A proline, set beside a glutamate in a loop between a helix and a strand, is the landmark of this site on a putative pterin-4-alpha-carbinolamine dehydratase. The site also takes in that helix, several strands and an N-terminal tail rich in prolines and basic residues.

The target sequence is: MAKKPTRPAAGSGPSKAAAAPSAPTSAGGNHAPVISDAEIETRLTTMPEWGHVGEALQRTFIFPDFVKAMTFVDRVAEEAEKAQHHPDILIRYNKVTMTLSTHDSGGITQKDFDLAQAMDRLA

The starting design is a minibinder of 92 residues: MELKKEVELKFGKTTYYIQLYEDADPRTDAKYVLYFIDVYRDYEGEEPVIIAENRATAKRNKESIERARKRRLAVLERYVKKIEAEEAAAAQ

The predicted pose of the binder on its target:
Amino acid sequence: MAKKPTRPAAGSGPSKAAAAPSAPTSAGGNHAPVISDAEIETRLTTMPEWGHVGEALQRTFIFPDFVKAMTFVDRVAEEAEKAQHHPDILIRYNKVTMTLSTHDSGGITQKDFDLAQAMDRLA
Amino acid sequence: MELKKEVELKFGKTTYYIQLYEDADPRTDAKYVLYFIDVYRDYEGEEPVIIAENRATAKRNKESIERARKRRLAVLERYVKKIEAEEAAAAQ
């Protein structure tokens, strides 16, 4: 049988730096509607690289090298600024973990899904 | 952290492994059970390469845990099949 891979022992287990974010409580006022857990799961069936992590959407993008990872980050920054909606960005060499939530609404909104889809196109 | 499930998908000389790990220790996170789903591509004659690092959390109730264990694997299995379909088309 061919050798099966095991979880890499790259100095630690799964990266804890991409831990589940703390979700703010819902805020009053004119904020984008929070999307229910059931609807999030339905939408994620067409976005398989994204996960529902705490009160956020999260995906780790993997690139051939650091320069390509940083190029992607720069492209995302432009899209985030246009949308006036910004991700948490964690860079681990050739891996970029994007975490999206809408703090003002206290959860995940359409803004998060729109930016996630833009990131998928830029990757 | 514990390997809970593994799915193996074979396409000629290429084998994909979808490995779901669970960290249910409340000392790691009191609110959530953490799931780490790694996808490896193993091409004959080469070392396996990680091609996806997916994550999910589950609230500590039966429905959330069952969703994270089952639905995420099914979704990533379809993702691997999509990648292989794209590879086959590109090789023509």

Nothing here was measured: all structures and outcomes are computed predictions. Each trial makes a mutation in the template, meaning the best design so far.

Problem: What is the predicted binding outcome of L76W?

Solution: No meaningful shift. In the binder's helix, L76 only grazes target P48, while the larger tryptophan rests against both P48 and E49. Binder N54, however, loses its hydrogen bond to the backbone of target P48. The gain and loss may cancel, and the starting design remains the template.

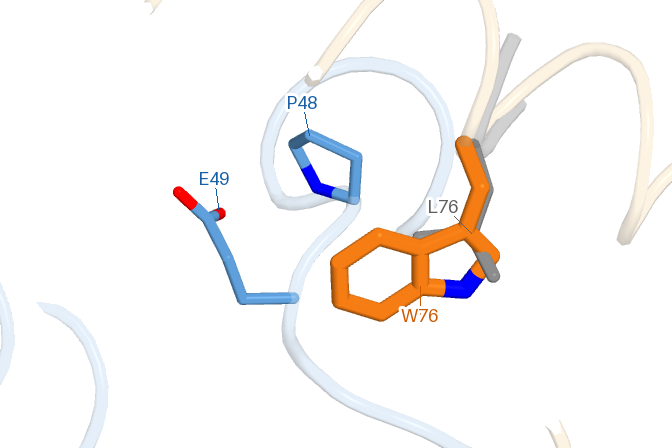
L76W is shown with the old side chain in gray, the new one in orange and target P48 and E49 in blue. These views use one predicted model apiece and draw its polar contacts as dashes; only those that persist from model to model count as bonds in the text.

Problem: How would you characterise the impact of K59H on the modelled bound state?

Solution: It is greatly destabilised. K59, on the binder's fourth strand, forms a salt bridge with target D37, and with histidine there the binder cannot be placed reliably. Histidine is shorter and mostly uncharged, so it probably cannot sustain that pairing. Lysine stays.

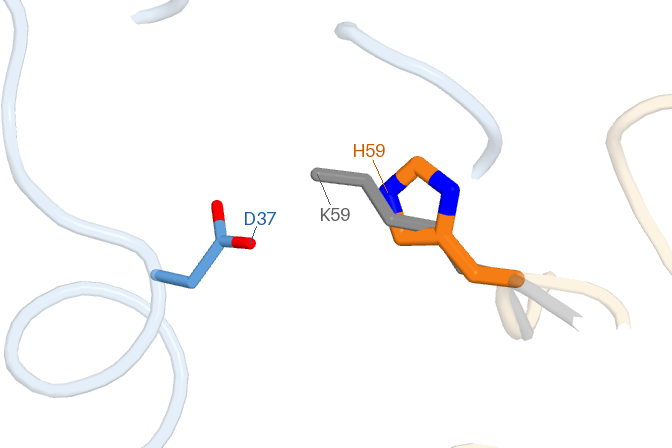
K59H is shown beside target D37.

Problem: If the A52G variant were made, would it be expected to lose grip on the target?

Solution: No, its predicted grip stays about the same. Alanine and glycine alike only brush target I62 from the fourth strand, suggesting that the methyl group contributes little. Elsewhere, binder D23 gains a salt bridge with target K16 and binder F36 packs against that lysine, without evident benefit. The mutation is not kept.

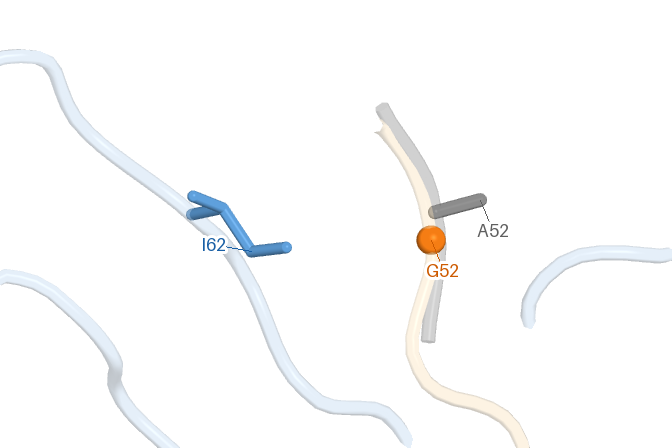
A52G is shown near target I62.

Problem: Does Y79M compromise predicted binding?

Solution: No, it is intact, at about the template's level. Tyrosine at this helix position lies against target P48 and E49, and methionine does likewise, so a flexible nonpolar chain seems able to replace the ring. Binder D23 and F36 again pick up contacts with target K16. The template is unchanged.

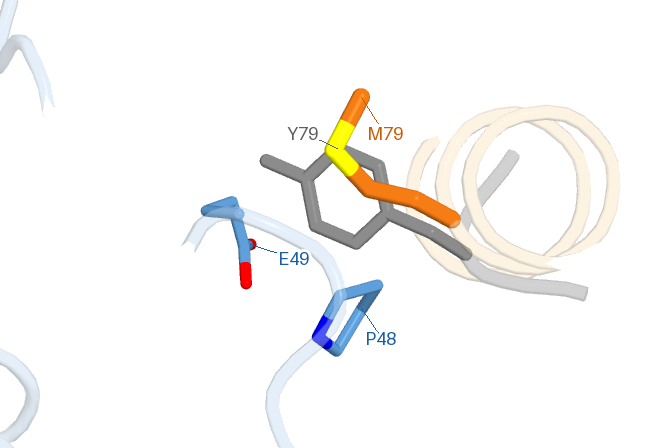
Y79M is shown with target P48 and E49.

Problem: How would you describe the computed binding outcome of R55F?

Solution: Severely impaired binding. R55, on the binder's fourth strand, donates a hydrogen bond to the backbone of target S15, whereas the variant has no dependable docked arrangement. The missing bond or the rigid bulk of the ring could be responsible, and this trial cannot separate them. Arginine stays.

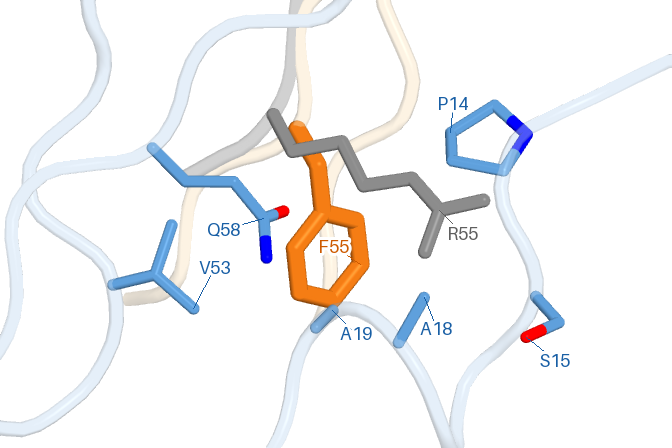
R55F is shown among target P14, S15, A18, A19, V53 and Q58.

Problem: Is the design predicted to be a worse binder than the template after Y79K?

Solution: Yes, far worse. The tyrosine's packing against target P48 and E49 gives way to an uncertain placement of the whole binder. Lysine might look like a partner for that glutamate, but since methionine is tolerated, the position probably needs uncharged packing surface more than an opposite charge.

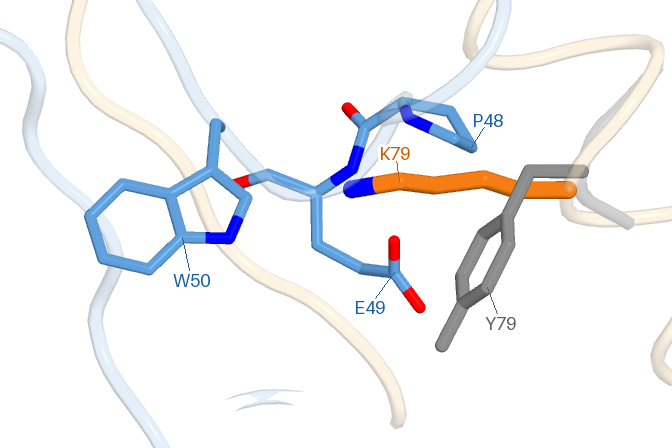
Y79K is laid onto the template's pose, beside target P48, E49 and W50.

Problem: What binding outcome is predicted for R55E?

Solution: A large reduction. Glutamate reverses the charge and cannot donate arginine's hydrogen bond to the backbone of target S15, and no convincing complex emerges. A negative charge may be unwelcome on this part of the fourth strand, though there are no reliable new contacts to confirm it.

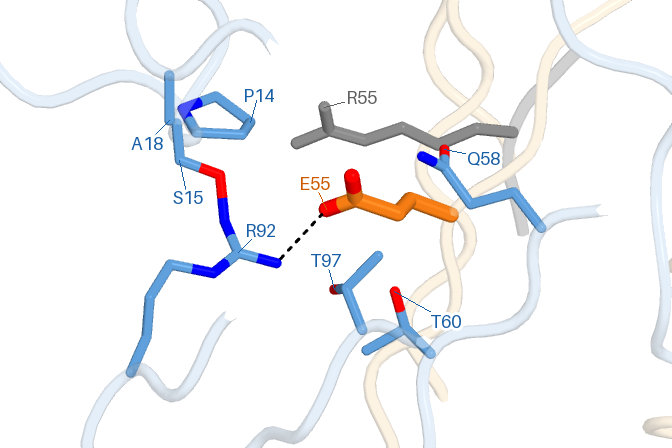
R55E is shown with target residues including S15, A18, Q58, T60 and R92.

Problem: What impact does P48E in the binder have on the modelled bound state?

Solution: It is strongly destabilised. The binder's own P48 sits in a loop and packs against target P5, while the variant finds no trustworthy position on the target. Glutamate replaces a compact nonpolar ring with a mobile charge, which plausibly spoils the packing, loosens the loop, or both.

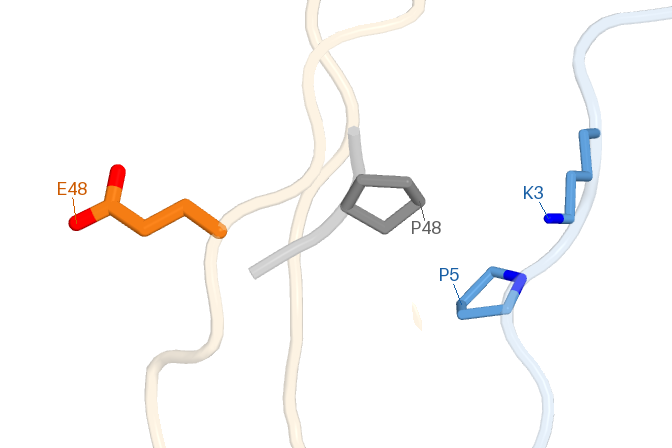
Binder P48E is overlaid on the template's pose, near target K3 and P5.

Problem: Would an E53T variant be expected to lose its hold on the target?

Solution: Yes, its predicted hold loosens sharply. From the fourth strand, binder E53 packs against target T60 and K95 and forms salt bridges with R92 and K95. Threonine leaves the binding mode unresolved. Although it generally suits strands, it presumably lacks the reach and negative charge that this basic patch calls for.

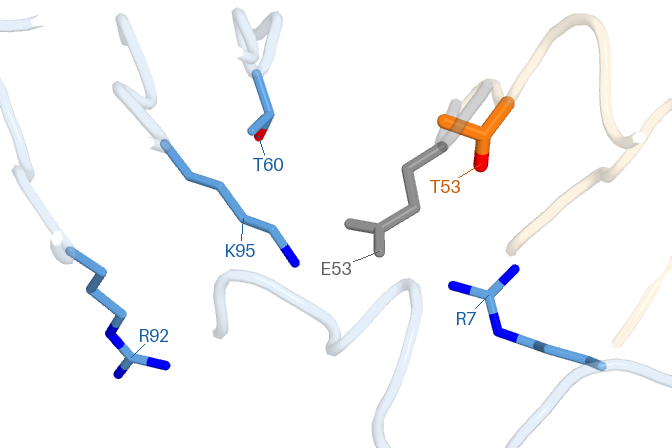
E53T is shown with target R7, T60, R92 and K95.

Problem: Is computed binding compromised by R55P?

Solution: Yes, severely. Arginine's hydrogen bond to the backbone of target S15 is no longer possible, and the variant cannot be docked with confidence. Proline also lacks a backbone amide hydrogen and restricts the chain's geometry, so it may distort the fourth strand itself.

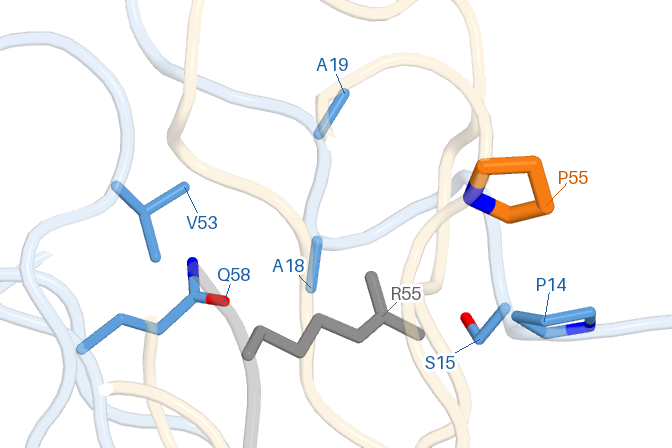
R55P is laid onto the template's pose, among target P14, S15, A18, A19, V53 and Q58.

Problem: How would you characterise the predicted binding outcome of Y21N?

Solution: Greatly impaired binding. Y21, on the binder's second strand, lies against target R7 and hydrogen bonds to its backbone. With asparagine, the complex is too uncertain to read. The lost contacts need not be the whole cause, since a short polar amide may itself fit poorly here. The starting design is still the template.

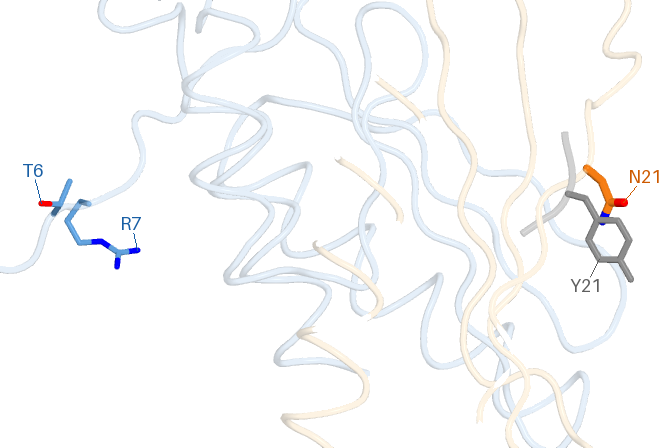
Y21N is shown beside target T6 and R7.

Problem: After D42K, is the design expected to bind worse than the template?

Solution: No, it is predicted to bind far better, and this variant becomes the template. Aspartate at this third-strand position only skims target K3, and lysine only skims target A2 and K3, so the local contacts do not explain the gain.

The binder as a whole shifts, however, and its helix engages differently. Binder R71 now hydrogen bonds to the backbone of target L44 and packs against T45, while binder R78 meets target P48. In exchange, binder R72 gives up its hydrogen bonds to the backbone of target P48 and W50, and binder V75 leaves that proline. The benefit may come from this new seating.

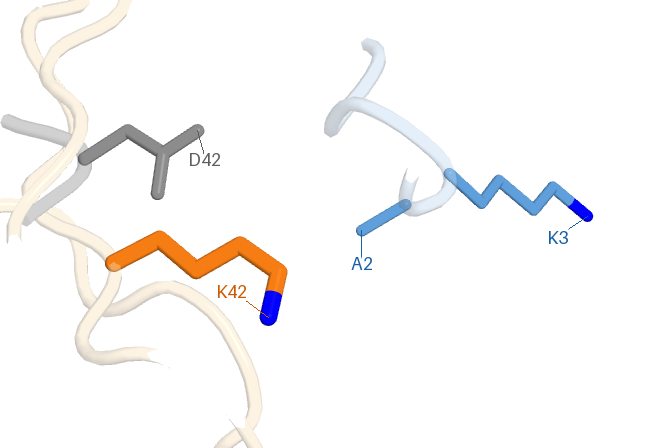
D42K is shown near target A2 and K3.

Problem: What is the computed binding outcome of R78Y?

Solution: An improvement, so R78Y joins D42K in the template. In the binder's helix, R78 hydrogen bonds to the backbone of target T45 and leans on target P48. Tyrosine gives up that bond but covers both target P48 and E49 and hydrogen bonds to the glutamate. An aromatic ring with a polar tip seems well matched to a proline beside an acid. Binder R67 and R71 also gain packing against target E41, as does binder Y79 against target E49.

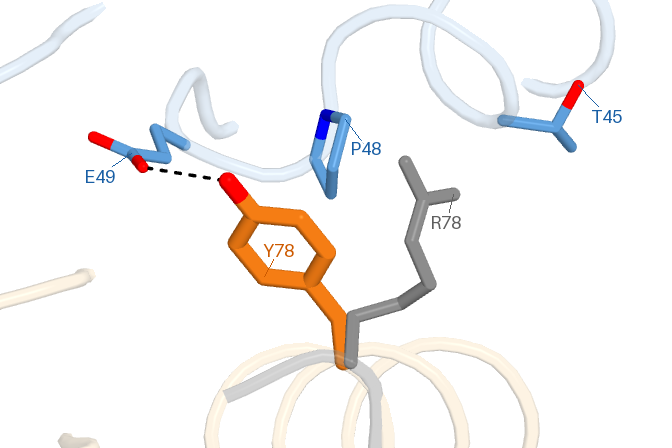
R78Y is shown with target T45, P48 and E49.

Problem: How does I51T affect the modelled bound state?

Solution: It is essentially unaltered. Both isoleucine and threonine make only glancing contact with target I62 from the fourth strand. Both are also branched at the beta carbon, which suits a strand and may explain why the added polarity is tolerated. The template keeps isoleucine.

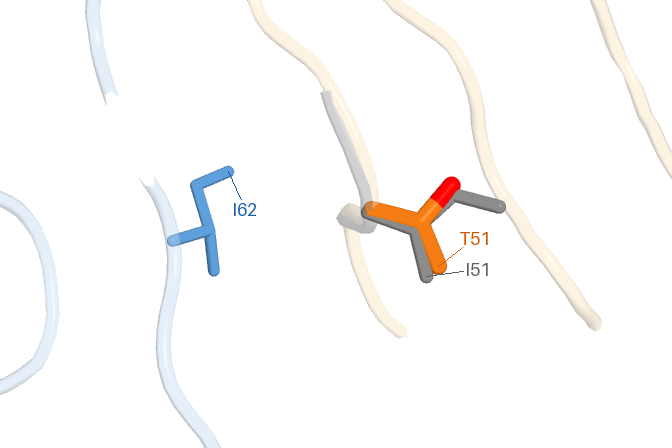
I51T is shown near target I62.

Problem: If the T57L variant were made, would its grip be expected to loosen?

Solution: Yes, its predicted grip loosens. On the fourth strand, binder T57 pairs backbone to backbone with target H52, packs against V53 and hydrogen bonds to the backbone of G54. Leucine keeps the pairing and packing but loses the bond to target G54, probably because it has no hydroxyl. The hydrogen bond from binder Y32 to target E55 and the salt bridge from binder K82 to target E49 also disappear. Threonine stays.

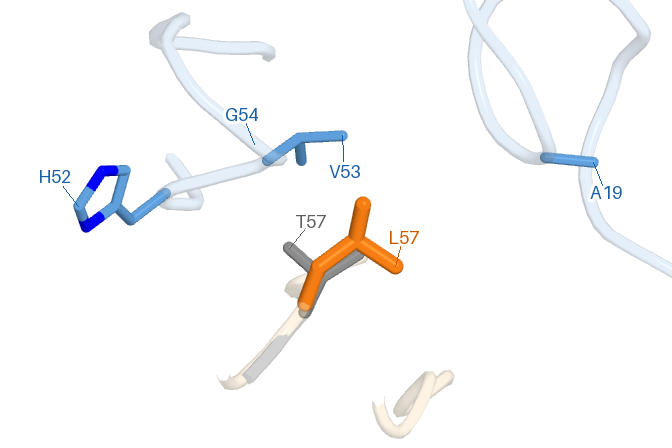
T57L is shown with target A19, H52, V53 and G54.

Problem: Does R55V compromise predicted binding?

Solution: No, it remains about the same. In this template, binder R55 only brushes target G51, H52, V53 and Q58, whereas valine nestles against target A18 and V53. Binder T57 gains a hydrogen bond to the backbone of target H52, and binder R71 loses its packing against target E41.

Valine may fit this strand more easily than phenylalanine, glutamate or proline. Those were tried on the starting design, though, where arginine bonds to target S15, so the change of template could matter as much as the side chain. Valine is not adopted.

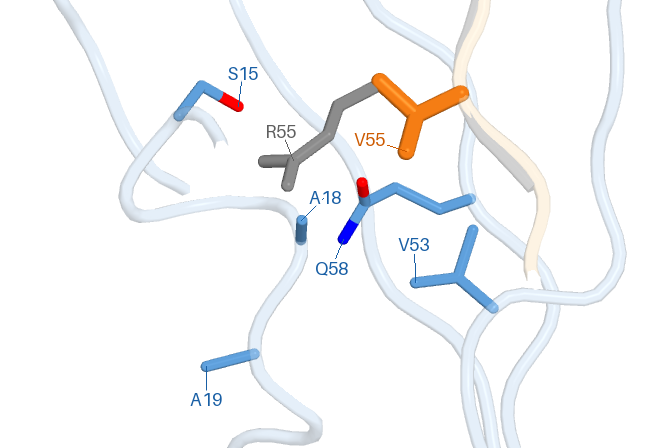
R55V is shown among target S15, A18, A19, V53 and Q58.

Problem: How would you describe the modelled binding outcome of Q19L?

Solution: Essentially unchanged binding. Glutamine on the second strand hydrogen bonds to the backbone of target P5, while leucine packs against target R7, and the binder shifts. Binder M1 moves from target R7 to P14 and K16, and binder E6 trades its packing and salt bridge with target K4 for a hydrogen bond to target T6. The tail apparently allows comparable arrangements, and the template stands.

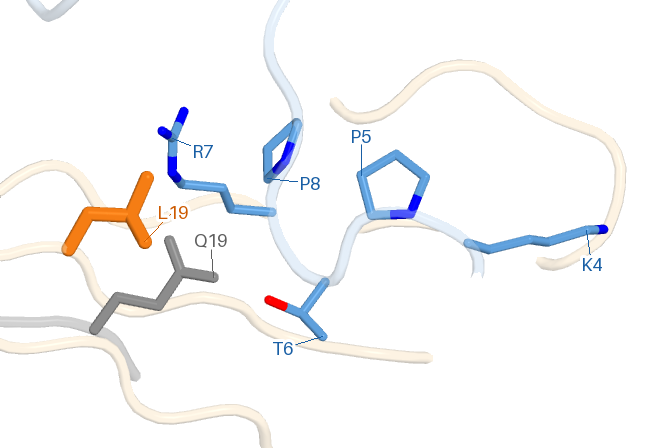
Q19L is shown along target K4, P5, T6, R7 and P8.

Problem: Is the design predicted to bind worse than the template after Y21G?

Solution: No, it is predicted to bind about as well. Glycine gives up tyrosine's packing and hydrogen bond with target R7 and makes no lasting contact of its own. Binder M1 also leaves target R7, and binder N54 loses its bond to the backbone of target E49, while binder T57 gains one to the backbone of target H52.

These contacts do not explain the contrast with Y21N. Perhaps a template carrying D42K and R78Y depends less on this tyrosine, but both the replacement and the template differ between the trials. The mutation is not kept.

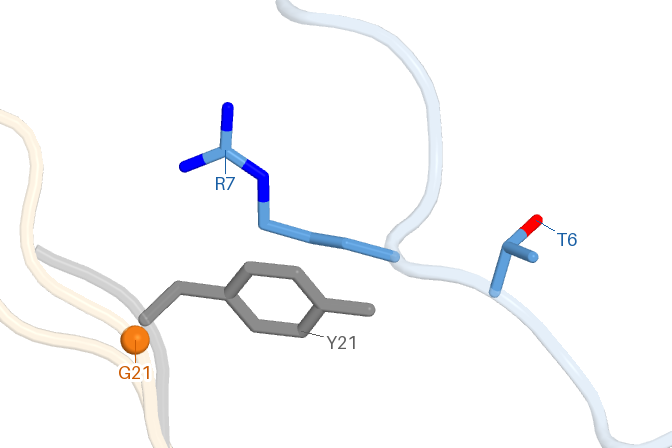
Y21G is shown beside target T6 and R7.

The best design overall is D42K/R78Y, which has a confidently modelled interface and is predicted to bind far better than the start: MELKKEVELKFGKTTYYIQLYEDADPRTDAKYVLYFIDVYRKYEGEEPVIIAENRATAKRNKESIERARKRRLAVLEYYVKKIEAEEAAAAQ

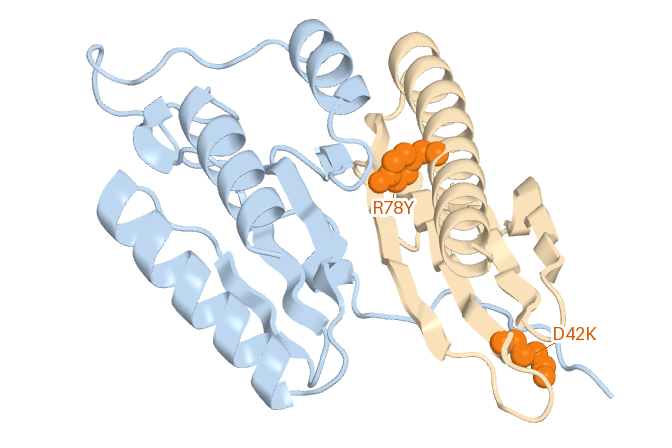
The final complex is shown with the target in pale blue, the binder in pale orange and the side chains changed by D42K/R78Y as orange spheres.

Against this target, the predictions favor a binder whose fourth strand pairs with target H52 and carries well-placed polar groups: glutamate at 53 for target R92 and K95, threonine at 57 for the backbone of target G54, and lysine at 59 for target D37. On the helix, they favor tyrosine at 78 and an uncharged packing residue, tyrosine or methionine, at 79, facing the target's P48 and E49 loop. Near the target's tail, they favor proline at binder position 48 and lysine over aspartate at 42, although the lysine's effect seems indirect.

Binder positions 19, 51, 52 and 76 each accept the replacement tried, without predicted gain. Positions 21 and 55 call for care: glycine and valine, respectively, are tolerated in the best design, but asparagine at 21 and phenylalanine, glutamate or proline at 55 are strongly disfavored in the starting one. The predictions also argue against removing the charges at binder positions 53 and 59, trading threonine for leucine at 57, and placing glutamate at 48 or lysine at 79.